Tuning a nanobody against a response regulatory domain

How can one binder cover exposed hydrophobic side chains while also satisfying the backbone groups and charges around them? That is the problem posed by this site on a response regulatory domain-containing protein from the Patescibacteria group. All structures and binding effects described here are computed, and none is measured.

Target sequence: MPEKKTVLVIEDEPSLQEALKLKLGKAGVEVFTASSGEEALEVLKTLRPTLVSLDLLLPKINGLEVLRQIRQNPETANLPVIVVSVSGGNEKLRQAFSFNVVDYIIKSEYTIEEIVKKLKEVLKNL

Starting nanobody (VHH): QVQLVESGGGLVQAGGSLRLSCAASGFTSPIFNMYWYRQAPGKEREWVAAISASEGRTEYADSVKGRFTISRDNAKNTVYLQMNSLKPEDTAVYYCYVISGDGYWGQGTQVTVSA

Modelled complex:
Amino acid sequence: MPEKKTVLVIEDEPSLQEALKLKLGKAGVEVFTASSGEEALEVLKTLRPTLVSLDLLLPKINGLEVLRQIRQNPETANLPVIVVSVSGGNEKLRQAFSFNVVDYIIKSEYTIEEIVKKLKEVLKNL
Amino acid sequence: QVQLVESGGGLVQAGGSLRLSCAASGFTSPIFNMYWYRQAPGKEREWVAAISASEGRTEYADSVKGRFTISRDNAKNTVYLQMNSLKPEDTAVYYCYVISGDGYWGQGTQVTVSA
Repeated sequence: MPEKKTVLVIEDEPSLQEALKLKLGKAGVEVFTASSGEEALEVLKTLRPTLVSLDLLLPKINGLEVLRQIRQNPETANLPVIVVSVSGGNEKLRQAFSFNVVDYIIKSEYTIEEIVKKLKEVLKNL
Repeated sequence: QVQLVESGGGLVQAGGSLRLSCAASGFTSPIFNMYWYRQAPGKEREWVAAISASEGRTEYADSVKGRFTISRDNAKNTVYLQMNSLKPEDTAVYYCYVISGDGYWGQGTQVTVSA
């Protein structure tokens, strides 16, 4: 049997989070959500998703710190992470690359349908 | 089966240039970021450069910025690292790397820069 693909969506904007969950769910993807970095790290104590979709702009701890902790934990060090964020700024982009992200998507350059399509394409190749 | 094979390393004098290649197979390389890392003797492996899947954006470690250029040829599934103005501290084994499910490393290619 093919394994069920799962995504953890780490996004604090409720409308985008819900839209991603709905559209990916229609494609047969099981979607988990976290609205903060701390919630995301708590979920990752037990969940091993196929892919993490990470917004760098999060309340409390920022997404780069979440990414750092994912990479430093041996059990999640190679977990595929795709960044989906409103701003790249050169330093944030460089730091995300240094943590081996699958891709970096700047939200303003894509429609939500295009973002979902990219997520599904990545999942298909994982 | 993801395979990454680096080539192009060698011995070069300081100030010289080398071009490394990483031939990739077993995954759809245009949809994943590709990375170069290096490991000097007695040191941990460190990130050198990245090229994004989306938009072909490139980024570099501060120690190589302005001297190294990463590029890719999607028709050949190959990533390149052009290394100019080489310094003895660039001496290392250079690895290419991709996360496509698990993380996959090439076997590495030795670069030695003599004073």

Numbering runs sequentially along each chain, without an antibody scheme. At the start, binder N33 and Y35 in CDR1 lie against target F97 and hydrogen-bond to the target backbone at V101 and V102. CDR2 reaches the charged target residues D103, E109 and K118, while CDR3 meets target N78 and N100. Each candidate is compared with the parent sequence, the best design up to that point.

1. If A53K+I99H is introduced, binding is predicted to weaken. In the parent, A53 in CDR2 rests against target D103, and I99 in CDR3 against target N78, N100 and V102. The candidate has no reliable bound structure, so nothing shows lysine pairing with the nearby aspartate, and neither mutation can be blamed alone.

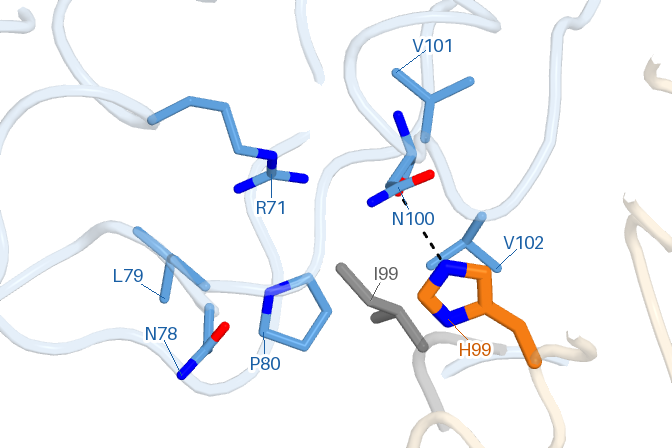
I99H near target N78, N100 and V102, with the old side chain gray, the new one orange and target residues blue. In every panel, a dashed line is a polar contact in that particular model; the text goes by what most predictions agree on, which may be fewer bonds.

2. With S54L, the binder is expected to bind less tightly. S54 in CDR2 hydrogen-bonds to target D103 and K118 through its hydroxyl, which leucine lacks. Losing those bonds is a plausible cost, although the leucine cannot be placed with confidence.

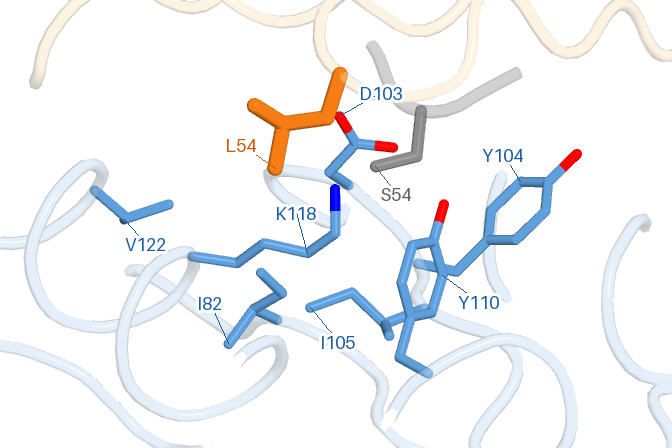
S54L beside target D103, I105 and K118.

3. According to the prediction, N33V+S54L+G101W binds better than the parent sequence. V33 gives up a side-chain hydrogen bond to the backbone of target V101, but keeps the backbone pairing with target V102 and adds packing on D103. L54 only grazes target D103 and K118, and W101 in CDR3 only grazes target P49, T50 and N78. Since S54L alone is unfavorable, the gain presumably involves one or both of its companions. All three are carried forward.

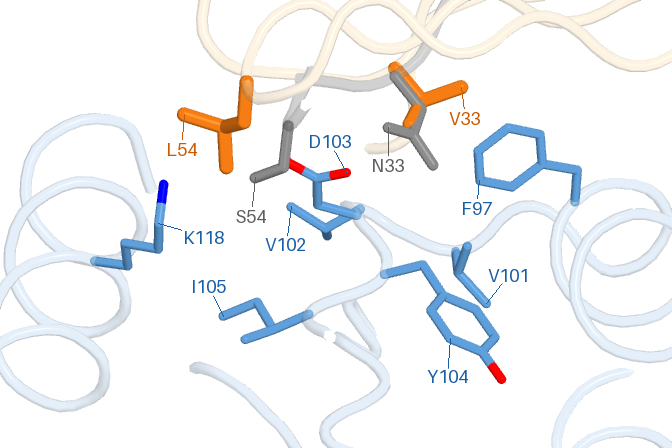
N33V and S54L with target F97, V102, D103 and K118.

4. Introducing S29M+I99Y is predicted to weaken binding. Y99 spreads onto target L79, P80 and N100 and hydrogen-bonds to the target backbone at N78 and L79. In CDR1, M29 finds no steady partner where serine brushed target N125. Binder T28 also loses its bond to target N125, and binder Y37 its packing on target N100, which may outweigh the tyrosine's gains.

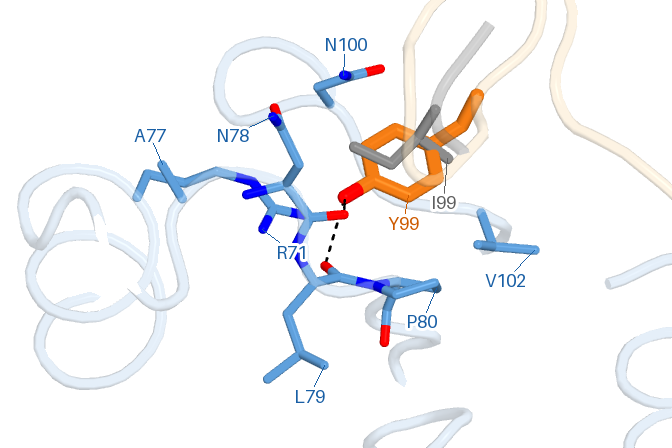
I99Y among target N78, L79, P80 and N100.

5. With V33N+I99L, the binder is expected to bind far less tightly. Parent residues V33 and I99 both lean on target V102, and no dependable complex emerges once they are replaced. The site may prefer a nonpolar residue at 33, the branching of isoleucine at 99, or both.

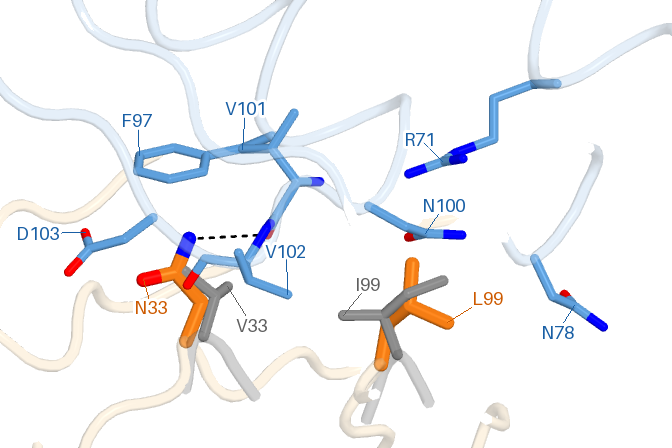
I99L and V33N around target N78, F97 and V102.

6. The prediction has T28H+S52E binding far worse than the parent sequence. T28 in CDR1 hydrogen-bonds to target N125, while S52 in CDR2 sits just off target F97 and D103. The new contacts are uncertain, but a glutamate here could crowd the ring and repel the aspartate.

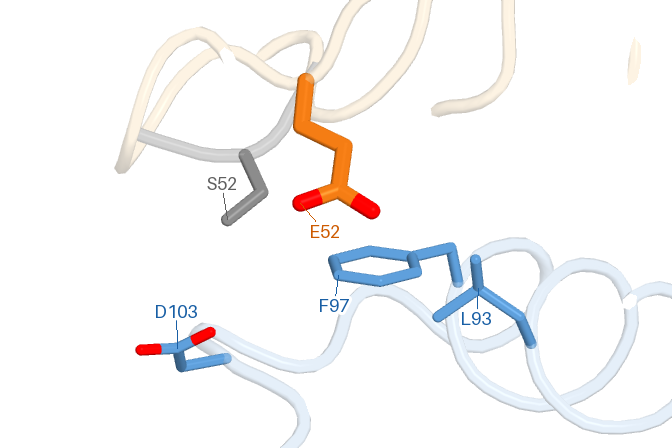
S52E near target L93, F97 and D103.

7. If I99F is introduced, modelled binding weakens sharply. Isoleucine fits against target N78 and V102, whereas the phenylalanine candidate has no trustworthy placement. Both residues are hydrophobic, so this single mutation suggests that shape matters at position 99.

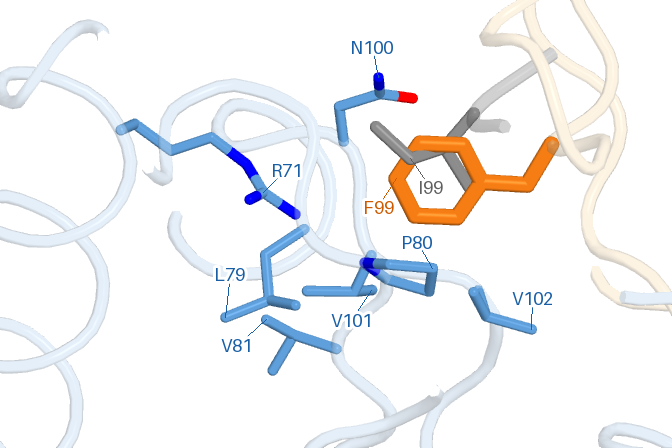
I99F beside target P80, N100 and V102.

8. With I31L+E59Q, the binder is expected to bind more tightly. Q59 in CDR2 keeps glutamate's packing on target L93, R94 and F97 and adds a hydrogen bond to target N90. L31 in CDR1 retains target E121 but lets go of V122 and N125. Elsewhere, binder S52 settles onto target F97 and the backbone of binder A53 bonds to target D103. The new contacts lie in CDR2, though neither mutation is tested alone. Both join the parent sequence.

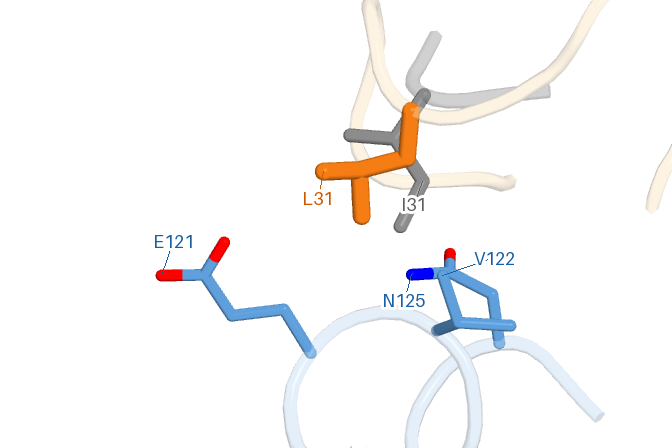
I31L next to target E121, V122 and N125.

9. According to the prediction, S52D+Q59R binds far worse than the parent sequence. Both original residues touch target F97, and Q59 also bonds to target N90. With no reliable structure, repulsion is only an inference: the mutations put an acid near target D103 and a base near target R94.

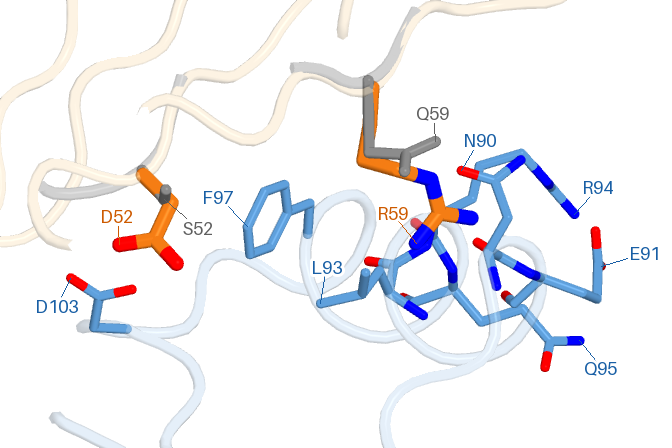
Q59R and S52D laid onto the parent's pose, near target N90, R94, F97 and D103.

10. If F27S+V33E is introduced, binding is predicted to weaken greatly. F27 in CDR1 hardly reaches target N125, but V33 nestles among target F97, V102 and D103. The candidate cannot be confidently positioned. Burying a carboxylate beside an aspartate is probably costly, and removing F27 may also unsettle the loop.

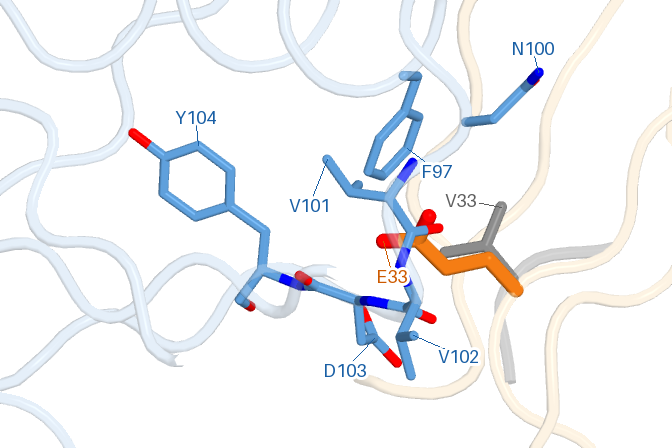
V33E overlaid on the parent's pose, with target F97, V102 and D103.

11. With L54S+W101G, the binder is expected to bind much less tightly. In the current parent, W101 lies across target R48, T76, N78, L79 and P80 and hydrogen-bonds to the backbone of target P49. Glycine surrenders nearly all of this. S54 trades leucine's packing for hydrogen bonds to target D103 and K118, and serine is preferred in candidate 2, so the missing indole is the likelier cause.

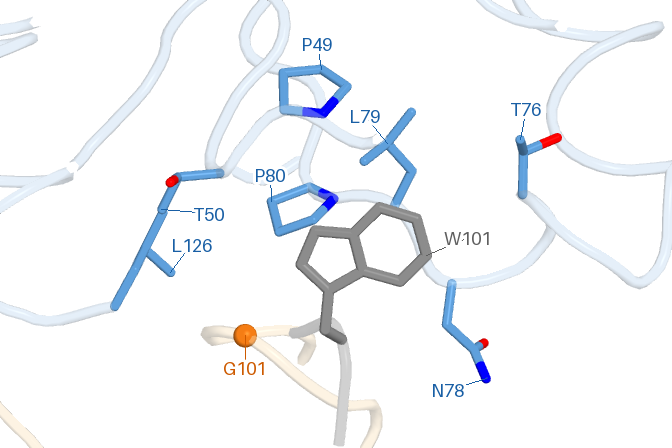
W101G against target P49, T76, N78, L79 and P80.

12. The L31W+Q59D candidate is predicted to bind worse than the parent sequence. W31, for all its bulk, packs only on target E121, as leucine does. D59 gains a salt bridge with target R94 but loses target N90 and L93, and binder A53 loses its bond to target D103. Reach may matter more than charge pairing at position 59.

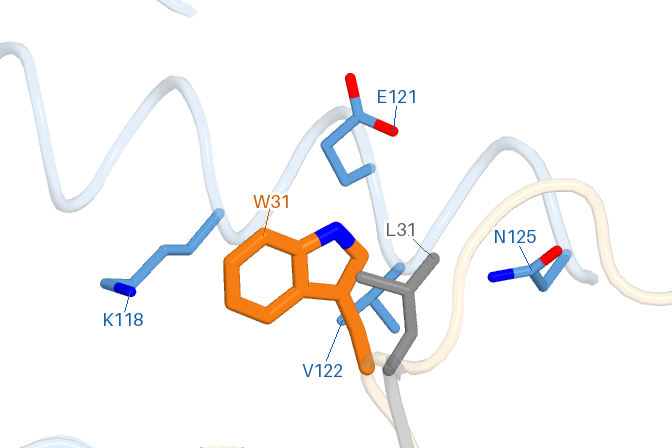
L31W near target K118, E121, V122 and N125.

13. If Y35A+E55Q is introduced, predicted binding stays about the same. Alanine abandons tyrosine's packing on target F97 and N100 and its bonds to the target backbone. In CDR2, Q55 removes a negative charge near target E109 and hydrogen-bonds to target E109 and Y110. A loss and a gain may be cancelling, and the parent sequence is retained.

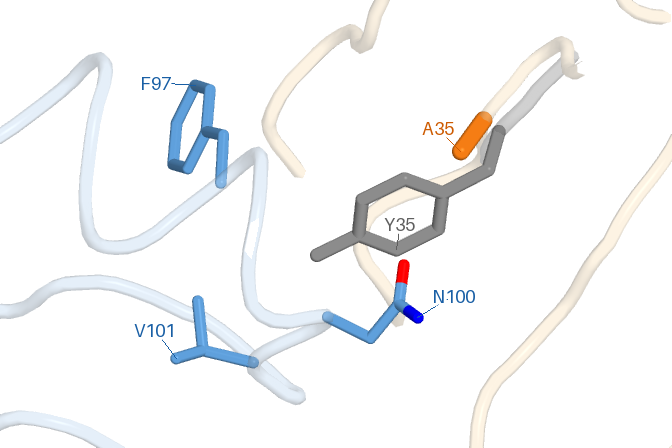
Y35A facing target F97, N100 and V101.

14. With Y35L+A53V, the binder is expected to bind far less tightly. Leucine cannot reproduce the bonds from Y35 to the backbone of target F97 and V101, and valine adds bulk where the A53 backbone meets target D103. No credible complex is obtained. Because alanine at 35 is tolerated in candidate 13, lost tyrosine contacts alone do not explain the drop.

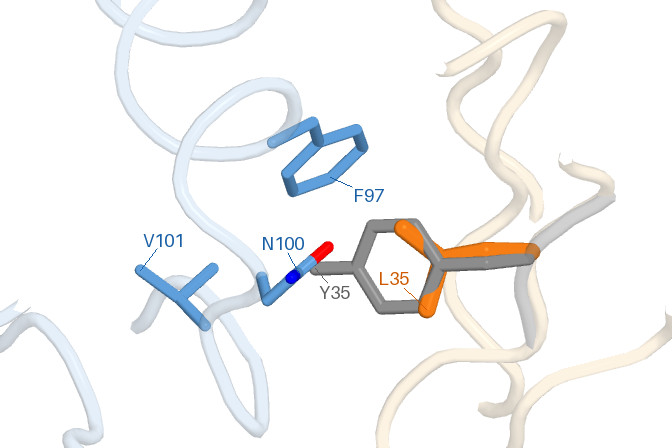
Y35L laid onto the parent's pose, with target F97, N100 and V101.

15. According to the prediction, A53V binds better than the parent sequence. V53 loses the backbone bond to target D103 and only skims that residue, so its own contacts do not explain the gain. The effect may be indirect: binder S52 now bonds to target D103, framework W47 reaches target F97, and binder F32 shifts from target V102 and L126 toward E121. A53V is kept, and its result points to Y35L as the liability in candidate 14.

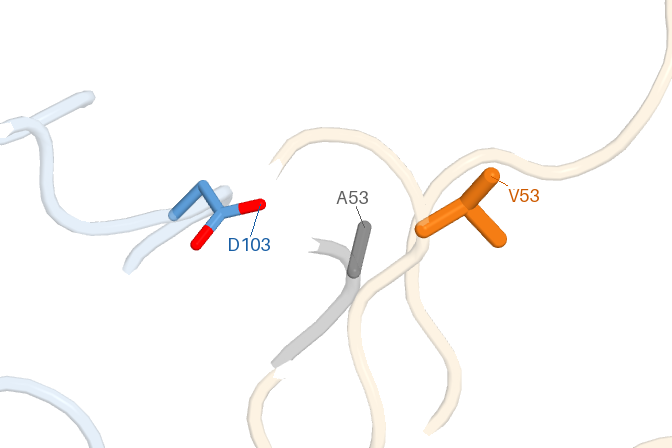
A53V beside target D103.

16. If Y35R+E55Q+G56Q is introduced, computed binding weakens greatly. In this parent, E55 forms a salt bridge with target K118, bonds to target D103 and Y110, and packs on target I105. Neither Q55 nor its CDR2 neighbor Q56 holds a steady contact, and R35 keeps target N100 and V101 but loses F97. E55Q behaves differently here than in candidate 13, suggesting that its effect depends on the surrounding sequence.

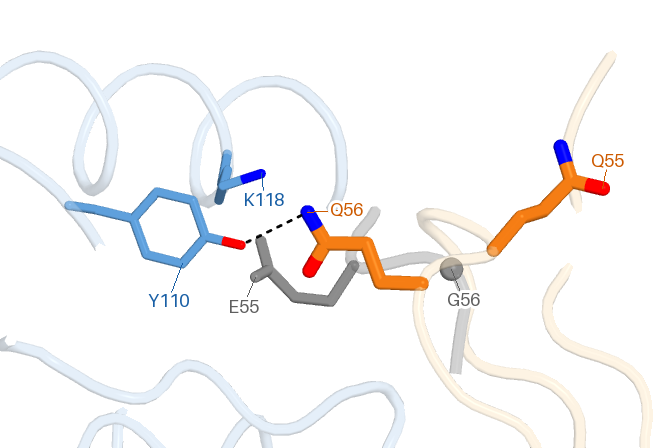
E55Q and G56Q near target Y110 and K118, with the old binder laid onto the new pose.

17. With S29K+Y35F, the binder is expected to bind more tightly. Where serine makes only glancing contact, K29 hydrogen-bonds to the backbone of target K124 and L126 and rests on N125, despite the like charge of target K5 nearby. Lysine plausibly suits the free carbonyls at this helix end. F35 loses the hydroxyl's bonds but keeps the ring against target F97 and N100. Both mutations are kept, with their separate shares unknown.

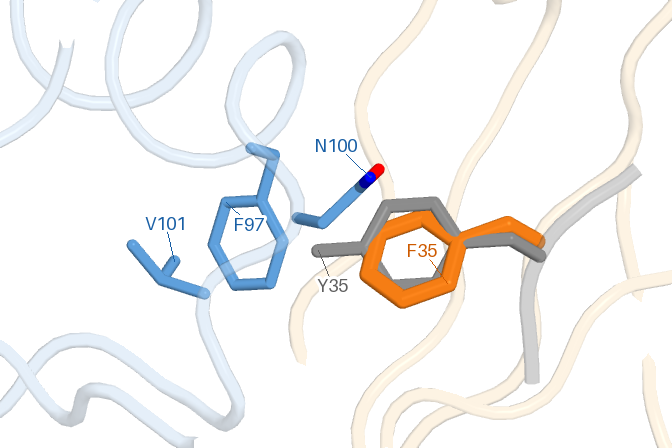
Y35F against target F97, N100 and V101.

18. The prediction has F35Y+E55S binding far worse than the parent sequence. The ring beside target F97 regains its hydroxyl, while serine is probably too short to replace E55 at target Y110 and K118. The bound arrangement is uncertain, but tyrosine serves at 35 in earlier parents, making E55S the stronger suspect.

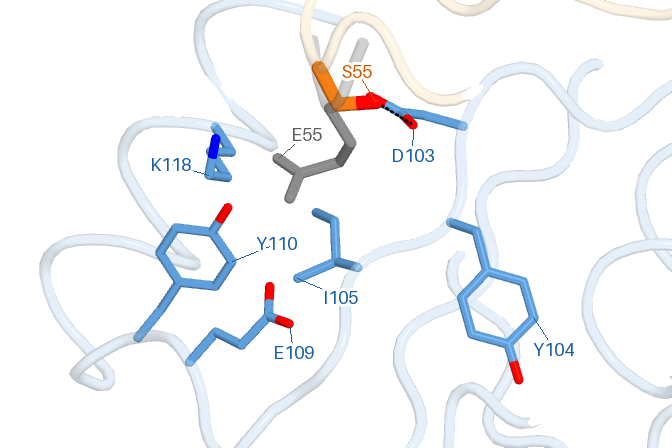
E55S among target D103, I105, E109, Y110 and K118.

The best design overall is candidate 17, which carries S29K+I31L+N33V+Y35F+A53V+S54L+E59Q+G101W. It is predicted to bind far better than the starting nanobody, and its interface is modelled with confidence.

Final sequence: QVQLVESGGGLVQAGGSLRLSCAASGFTKPLFVMFWYRQAPGKEREWVAAISVLEGRTQYADSVKGRFTISRDNAKNTVYLQMNSLKPEDTAVYYCYVISWDGYWGQGTQVTVSA

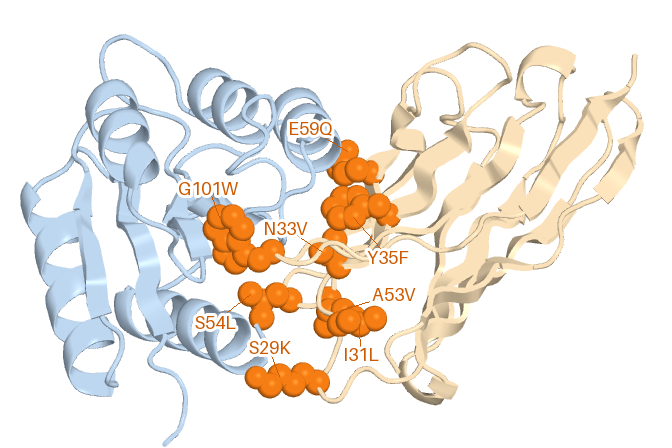
The whole final complex, with the target pale blue, the binder pale orange and side chains that differ from the start as orange spheres.

The predictions favor a binder that covers target F97 and V102 with well-fitted, mostly nonpolar side chains: valine at 33, phenylalanine at 35, and the original W47 and A50. In CDR3 they favor isoleucine at 99 against target N78, and tryptophan at 101 across the target loops bearing P49 and P80.

Around that center, they favor polar groups with the right reach. A small serine at 52 bonds to target D103, glutamate at 55 extends to target Y110 and K118, glutamine at 59 lies along target L93 and R94, and lysine at 29 meets the end of the target's last helix. Valine at 53 is the only gain shown by a single mutation, so the other retained mutations are best read as parts of combinations.

The predictions argue against phenylalanine at 99 and leucine at 35, and against leucine at 54 without its accompanying mutations. Less directly, they disfavor other replacements tried at 99, acids at 33 or 52 near target D103, arginine or aspartate at 59, and shortening the side chain at 55 or 101. An added hydrogen bond or salt bridge need not improve predicted binding when contacts elsewhere are lost with it.